Design review of a minibinder against antibiotic biosynthesis monooxygenase

The target is antibiotic biosynthesis monooxygenase, possibly a single domain of it: MILVGPRIASTGGMFQISLRMMARPNRSLEAIEALRSIRIAARMDRGFIEGRIYQEAGNPDAICFEQDWSSEPELKSHIRSSCFTDLLMLMETSPVAPILEIHSVIDLFGMKYIEAIRYSER

The starting binder has 92 residues: MDAAEAKLFERLLPSASSLTSPEDRALYEKNIDKFVEFYNDALRKGKAEGMSFDDTKIYLLRNKRAAEEALGLTRKVKAVFSETLYAELRKQ

Computed backbone of the complex, before any changes:
């Protein structure tokens, strides 16, 4: 039986939350502080791997918040939590419709994937 | 306490029925007035500083975790307070 994706180094079953929102004008620091508070609480939940907060270069009001979760059941438990409710409240302050996505990670590929494509026989 | 503050308090009472643990119910009862006052203080600050309602929500969310930690709330009691607050903020 062949595993989906890489046989050995697969992180299959990992889930990601991706939020993209706009901060209110001149409120990007406040929105980031709220996200940091939410991340502190999320970090305490079982299955949390990492949370990353980004701003777009040249557009500091454009904010991205990404979370990595080790399994779907642990993500579901987190979605029921108070800090996720807080995230929903925050994203609804976005003056442009926010985008919230759940990604199921099947395969992870690194530089070997890139090298195989760039240096394969033509 | 204005009519909106009274509504928030009433809506929290029905949510308490989901708390089956005596410890959680005791925490809820002990802290509900403080949670309502935390919310109303944020509303008053927003009015005093001319903040939009959305900016007031952001202010509240920045401070909510620390307030909850100071009260020693459990995961389930936090969830009840957050759900009721979320419902109220969507109506305002």
């Amino acid at each position: 039986m062949i595993l989906v994706g890489p046989r050995i180094a697969s992180t299959g079953g990992m889930f990601q939350i991706s939020l993209r929102m706009m901060a209110r004008p001149n409120r990007s620091l406040e929105a980031i502080e709220a996200l940091r508070s939410i991340r502190i609480a999320a970090r305490m939940d079982r299955g949390f791997i990492e949370g990353r907060i980004y701003q777009e270069a040249g557009n500091p009001d454009a904010i991205c918040f990404e979370q990595d979760w080790s399994s779907e059941p642990e993500l579901k438990s987190h979605i029921r939590s108070s800090c996720f409710t807080d995230l929903l409240m925050l994203m609804e302050t976005s003056p442009v419709a926010p985008i919230l996505e759940i990604h199921s990670v099947i395969d992870l590929f690194g530089m070997k994937y890139i090298e195989a494509i760039r240096y394969s026989e033509r | 306490m204005d009519a909106a503050e009274a509504k928030l308090f009433e809506r929290l009472l029905p949510s308490a029925s989901s708390l089956t643990s005596p410890e959680d119910r005791a925490l809820y009862e002990k802290n509900i007035d403080k949670f309502v006052e935390f919310y109303n203080d944020a509303l008053r600050k927003g009015k005093a500083e001319g903040m939009s309602f959305d900016d007031t929500k952001i202010y509240l969310l920045r401070n909510k975790r620390a307030a909850e930690e100071a009260l020693g709330l459990t995961r389930k009691v936090k969830a009840v307070f957050s759900e009721t607050l979320y419902a109220e903020l969507r109506k305002q």

The site is mostly helical. Target residues Ala34, Leu88, Met89, Leu90 and Thr93 offer a largely nonpolar surface, accompanied by basic Arg24 and Arg27, acidic Glu30, Glu33, Asp86 and Glu92, and polar Ser82 and Thr85. The binder meets it mainly through helices 3 and 4. All structures and outcomes here are computed, and none has been measured.

Each variant is made from the incumbent, the best design so far, and compared with it. Mutations are always in the binder, and their contact partners are in the target.

L61A+L89H changes Leu61 in helix 3, which rests against target Asp86, Met89 and Leu90, and Leu89 in helix 4, which grazes Met89. Predicted binding is greatly reduced, and the starting design stays. The variant has no reliable placement. Lost nonpolar contact at position 61 is a plausible cause, though the histidine may contribute.

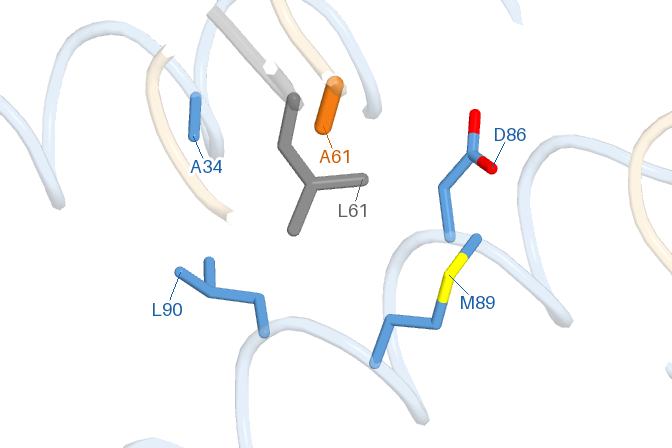
L61A is laid onto the earlier pose near target Ala34, Asp86, Met89 and Leu90, with the old side chain gray, the new one orange and target residues blue. Only one of the repeated predictions is pictured each time, with dashes for its possible hydrogen bonds; the text follows the consensus of the predictions, so the two can differ.

E83D shortens a helix 4 glutamate that hydrogen bonds to target Thr85. The variant outperforms in silico and becomes the incumbent. Asp83 keeps the bond, while binder Arg65 loses its packing against Ser37. A shorter side chain may cost less to hold still, but the contacts do not explain the gain.

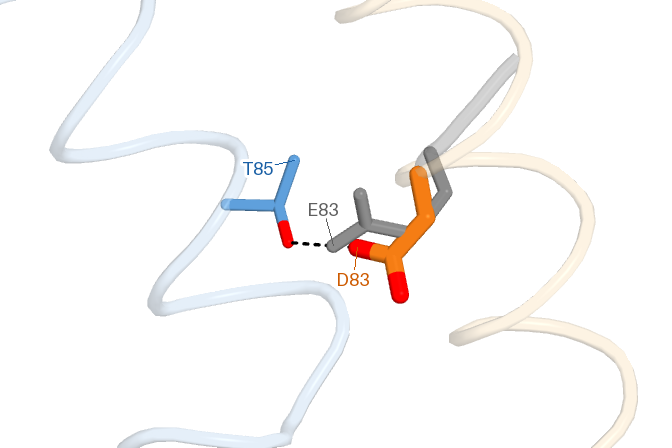
E83D is shown beside target Thr85.

R65H+K78L+S82Q replaces Arg65, which lies against target Ile40 and Ala41, Lys78, which brushes target Ser82, and binder Ser82, which meets target Ser82 and Thr85. The modelled interface deteriorates sharply, and the mutations are dropped. No dependable complex emerges. Glutamine may crowd a close approach, or histidine may lack arginine's reach.

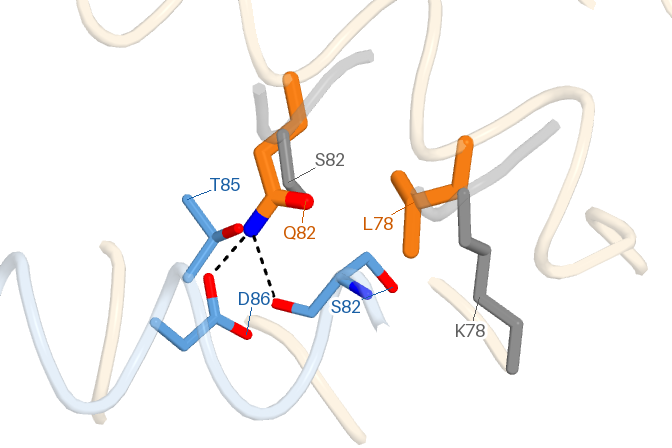
S82Q and K78L are shown with target Ser82, Thr85 and Asp86.

K64N removes the charge from a helix 3 lysine that forms a salt bridge with target Asp86. This is expected to reduce affinity greatly, so lysine stays. The binder no longer settles convincingly on the target, which suggests that a short, neutral amide cannot replace this charge pair.

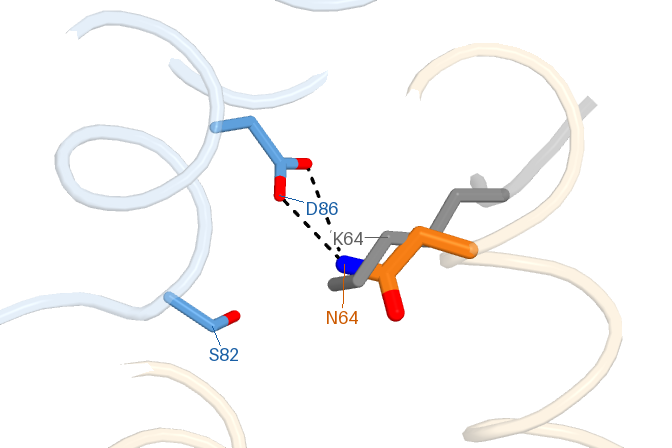
K64N is shown with target Ser82 and Asp86.

I58V+A79Q+L89F trims Ile58, which contacts target Arg24, Glu30 and Thr93. It also enlarges two helix 4 residues with only marginal contacts, Ala79 near target Arg80 and Ser82, and Leu89 near Met89. Predicted binding is improved, and all three are kept. Val58 touches Glu30, Leu90 and Thr93, Phe89 rests on Met89, and Gln79 meets target Ser81 and Ser82, bonding to the latter's backbone. Binder Ser82 gains a hydrogen bond to Asp86, while binder Arg62 loses a salt bridge to Glu33 and Arg75 loses its bonds to target Ser77. A closer fit along helix 4 may outweigh those losses, but no single mutation can be credited.

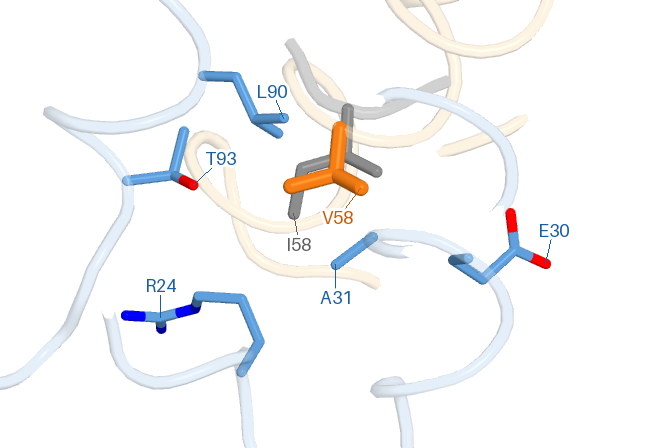
I58V is shown among target Arg24, Glu30, Ala31, Leu90 and Thr93.

D54S+K78M+S82D+R90Q alters Asp54 and Arg90, which form salt bridges with target Arg24 and Glu92 respectively, along with the peripheral Lys78 and the serine bonded to Asp86. The modelled interaction gets much weaker, and the incumbent stands. The binder's position becomes uncertain, plausibly because two charge pairs are removed and a carboxylate is placed beside acidic Asp86.

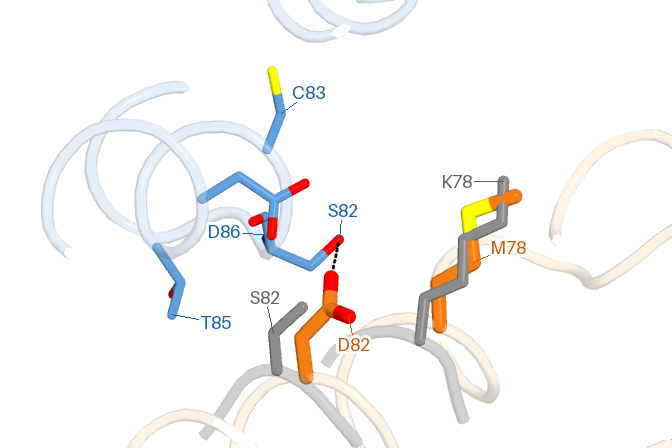
S82D and K78M are shown with target Ser82, Cys83, Thr85 and Asp86.

R62Y+Q79E+Y86W+R90K spans both contact helices. Arg62 pairs with target Glu30 and touches Glu33 and Ala34, while Gln79 bonds to the target Ser82 backbone. Tyr86 covers Thr85, Leu88 and Met89 and bonds to Glu92, which also pairs with Arg90. The variant underperforms badly in silico and is discarded. The binder adopts a different pose, in which Tyr62 bonds to the Arg24 backbone and meets Glu30, Ala31, Leu90 and Thr93. None of the three new helix 4 residues holds a lasting contact, and the tyrosine apparently cannot compensate.

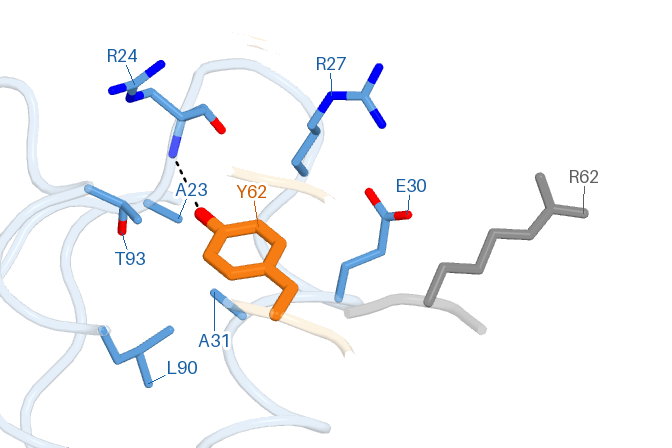
R62Y is shown near target Arg24, Glu30, Ala31, Leu90 and Thr93, with the old binder laid onto the new pose.

M51R puts a positive charge on a loop residue that skims target Arg27. Predicted binding is reduced, and methionine is retained. Arg51 forms a salt bridge with Glu30 but sits close to the like charge of Arg27. Binder Arg62 regains its bridge to Glu33, and Asp55 loses its packing against Arg27. Repulsion and local disturbance probably cost more than the added bridges return.

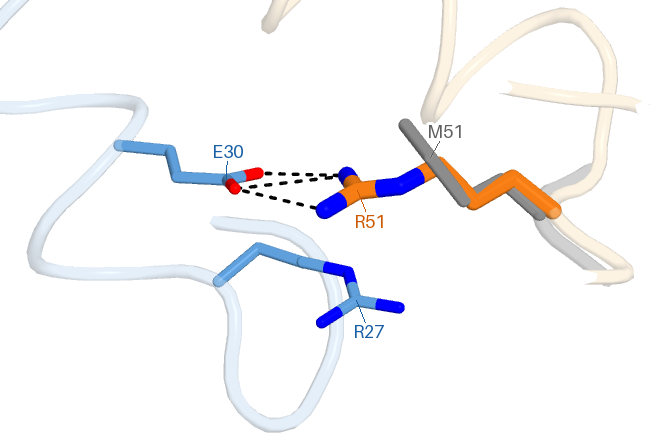
M51R is shown with target Arg27 and Glu30.

Y59K+S82F+Y86L+R90L changes Tyr59, which has no persistent target partner, together with the serine bonded to Asp86, the tyrosine over Leu88 and Met89, and the arginine paired with Glu92. The modelled interface deteriorates severely, and nothing is kept. No trustworthy arrangement is found. Helix 4 gives up three polar interactions, and phenylalanine may be too large for position 82.

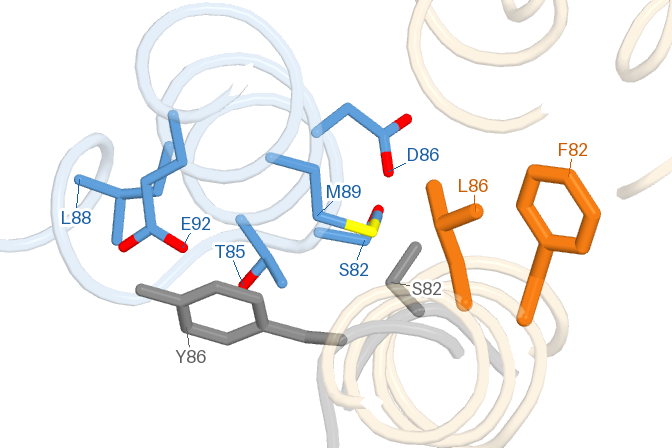
Y86L and S82F are laid onto the earlier pose beside target Ser82, Thr85, Asp86, Leu88, Met89 and Glu92.

V58Q+D83H+Y86V replaces Val58, against target Glu30, Leu90 and Thr93, Asp83, now only lightly touching Thr85, and Tyr86, with its broad contact from Thr85 to Glu92. The combination is expected to reduce affinity substantially and is set aside. Its docking is unresolved. A polar amide beside Leu90 and the loss of the aromatic ring are both reasonable suspects.

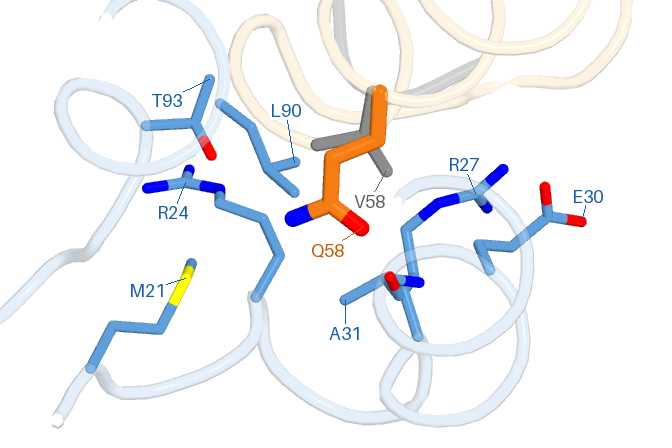
V58Q is laid onto the earlier pose near target Arg24, Glu30, Leu90 and Thr93.

F53N+K57A+Y59Q+R62I lies entirely in helix 3. Phe53 and Tyr59 make no sustained target contact, Lys57 touches Thr93, and Arg62 lies along Glu30, Glu33 and Ala34, with a salt bridge to Glu30. The modelled interaction gets stronger, and this variant becomes the incumbent. Ile62 covers the same three residues, and its backbone bonds to target Ser37. Asn53 stays clear of the target, Ala57 and Gln59 make only glancing contacts, and binder Arg65 shifts from Ser37 to Ala41. The salt bridge is dispensable in this combination, perhaps because a compact hydrophobic side chain suits the surface around Ala34.

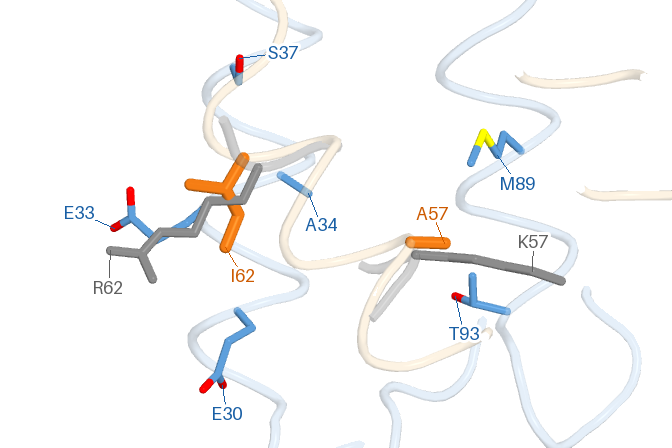
R62I and K57A are shown with target Glu30, Glu33, Ala34, Ser37, Met89 and Thr93.

I62N+Y86W makes the residue over target Ala34 polar and enlarges the aromatic residue bonded to Glu92. Predicted binding is sharply reduced, so neither is adopted. Asn62 bonds to the backbones of Glu30 and Ala34, Trp86 keeps tyrosine's neighbors without its hydrogen bond, and binder Arg65 leaves Ala41. The new bonds may not repay the cost of taking an amide out of water, or tryptophan may fit poorly.

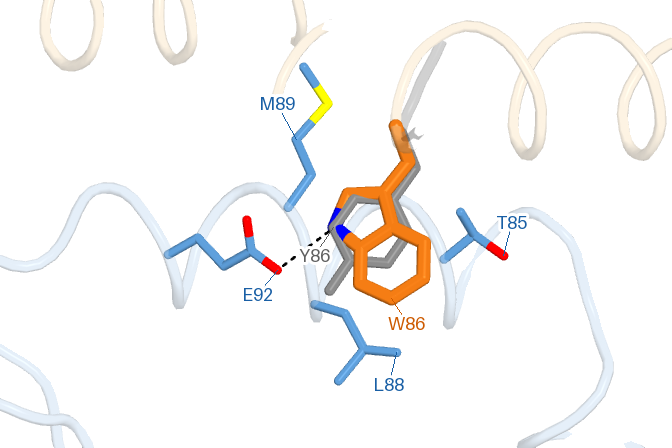
Y86W is shown with target Thr85, Leu88, Met89 and Glu92.

L61V shortens the leucine that sits against target Asp86, Met89 and Leu90. The variant underperforms in silico, and leucine remains. Val61 instead contacts target Ala34 and Ile38, with a backbone bond to Ser37, and binder Gln79 gains a bond to Thr85. Leucine's reach toward Met89 and Leu90 seems to matter, consistent with the earlier variant containing alanine here.

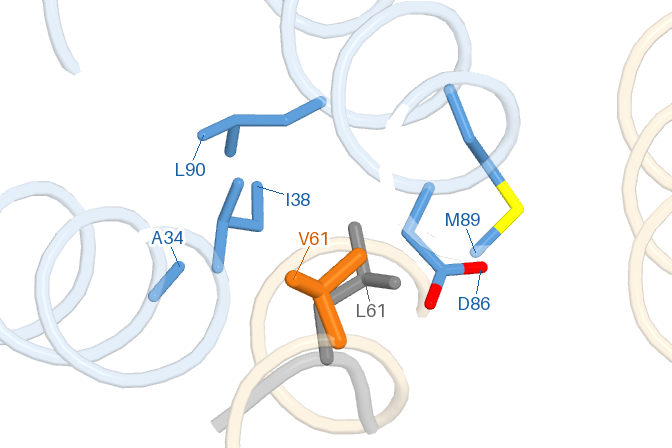
L61V is shown among target Ala34, Ile38, Asp86, Met89 and Leu90.

D55Y+K78L+Q79H replaces Asp55, which bridges target Arg24 and Arg27, Lys78, at the edge of target Ser82, and Gln79, now bonded to the backbones of target Arg80 and Ser82. The modelled interaction becomes far weaker, and the incumbent is unchanged. No clear binding mode remains. Losing the acid between two arginines is a likely cause, and histidine may not reproduce glutamine's bonds.

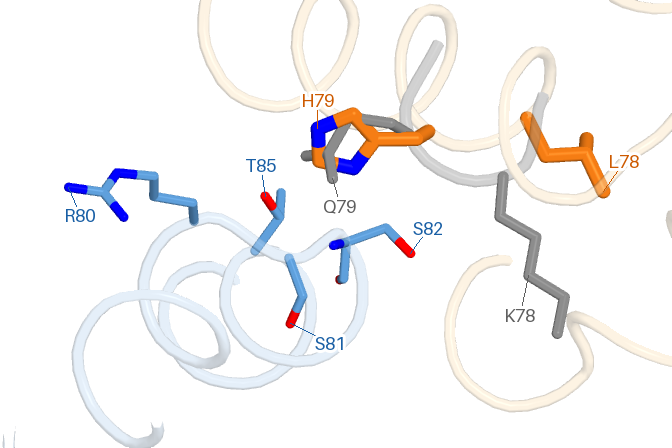
Q79H and K78L are shown with target Arg80, Ser81, Ser82 and Thr85.

D83F exchanges the aspartate that hydrogen bonds to target Thr85 for an aromatic ring. The modelled interface deteriorates, and aspartate stays. Phe83 only skims Thr85, binder Gln79 loses its bond to the target Ser82 backbone, and Arg65 loses contact with Ala41. The position appears to favor a hydrogen bond acceptor over nonpolar bulk.

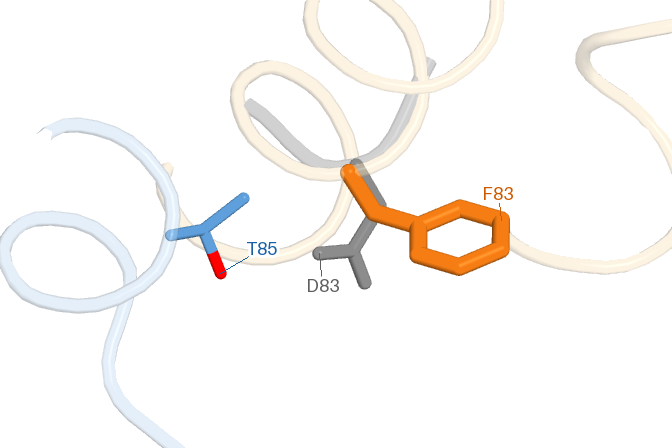
D83F is shown beside target Thr85.

S82A+F89L removes the binder hydroxyl that bonds to target Asp86 and returns the phenylalanine on Met89 to leucine. The pair underperforms by a wide margin in silico and is rejected. Ala82 still meets target Ser82 and Thr85, and Leu89 still meets Met89, but the hydrogen bond is gone. That loss is a likely contributor, although the smaller side chain at position 89 may share the blame.

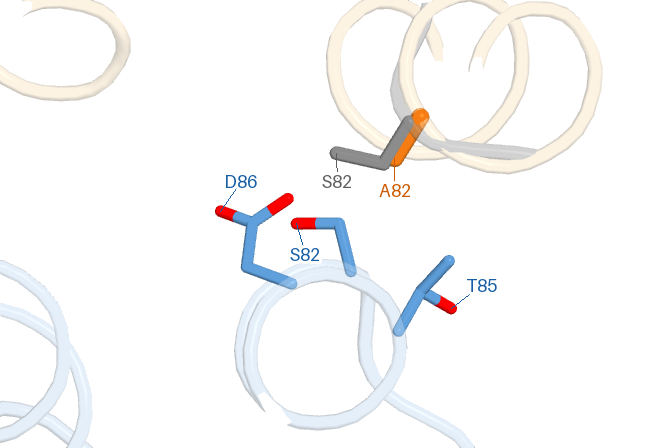
S82A is shown with target Ser82, Thr85 and Asp86.

E10R+M51L reverses the charge of Glu10 in helix 1, which has no regular target contact, and replaces the loop methionine now resting on Arg27. It is expected to enhance affinity, and both mutations are kept. Arg10 remains off the interface, and Leu51 only brushes Arg27. Binder Ser52 regains a hydrogen bond to Arg24, and Phe89 extends to Glu92. The loop may sit better with leucine, but a longer-range effect of the charge reversal cannot be excluded.

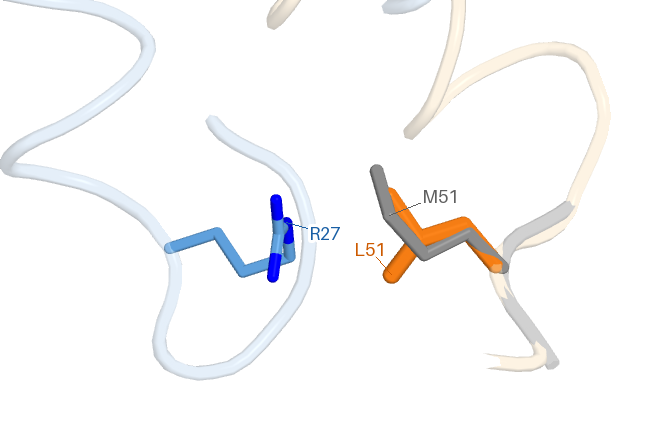
M51L is shown beside target Arg27.

The best design overall carries E10R+M51L+F53N+K57A+I58V+Y59Q+R62I+A79Q+E83D+L89F. Its predicted binding is much improved over the start, and its interface is modelled with confidence: MDAAEAKLFRRLLPSASSLTSPEDRALYEKNIDKFVEFYNDALRKGKAEGLSNDDTAVQLLINKRAAEEALGLTRKVKQVFSDTLYAEFRKQ

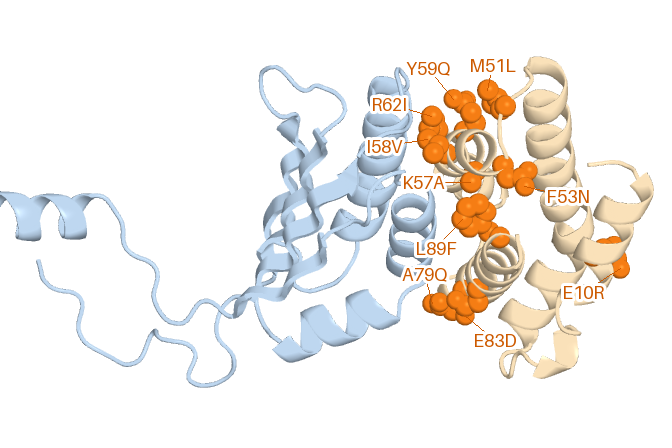
The final complex has the target in pale blue and the binder in pale orange, with side chains that differ from the start as orange spheres.

The predictions favor a nonpolar center on helix 3, with binder Val58 against target Leu90 and Thr93, Leu61 reaching Met89 and Leu90, and Ile62 over Ala34. On helix 4, Leu85, Tyr86 and Phe89 gather around target Met89. Every variant replacing Tyr86 fares much worse, though always with other mutations present. Its hydrogen bond to Glu92 is absent from the final design, so the ring's fit may be what matters.

Around that center, the predictions favor matched charges and well-placed polar groups. Binder Lys64 pairs with target Asp86, and Asp54 and Asp55 face the Arg24 and Arg27 patch. Binder Gln79 reaches the target backbone, a small Ser82 bonds to Asp86, and Asp83 bonds to Thr85. Single mutations support the choices at positions 61, 64 and 83, while the others are inferred from contacts and combined changes.

The predictions argue against shortening binder Leu61, neutralizing Lys64, putting an aromatic ring at position 83, or placing a positive charge at position 51 beside target Arg27. Less directly, they disfavor polar residues at positions 58 and 62, removal of the acids at 54 and 55, and every tested replacement of binder Ser82.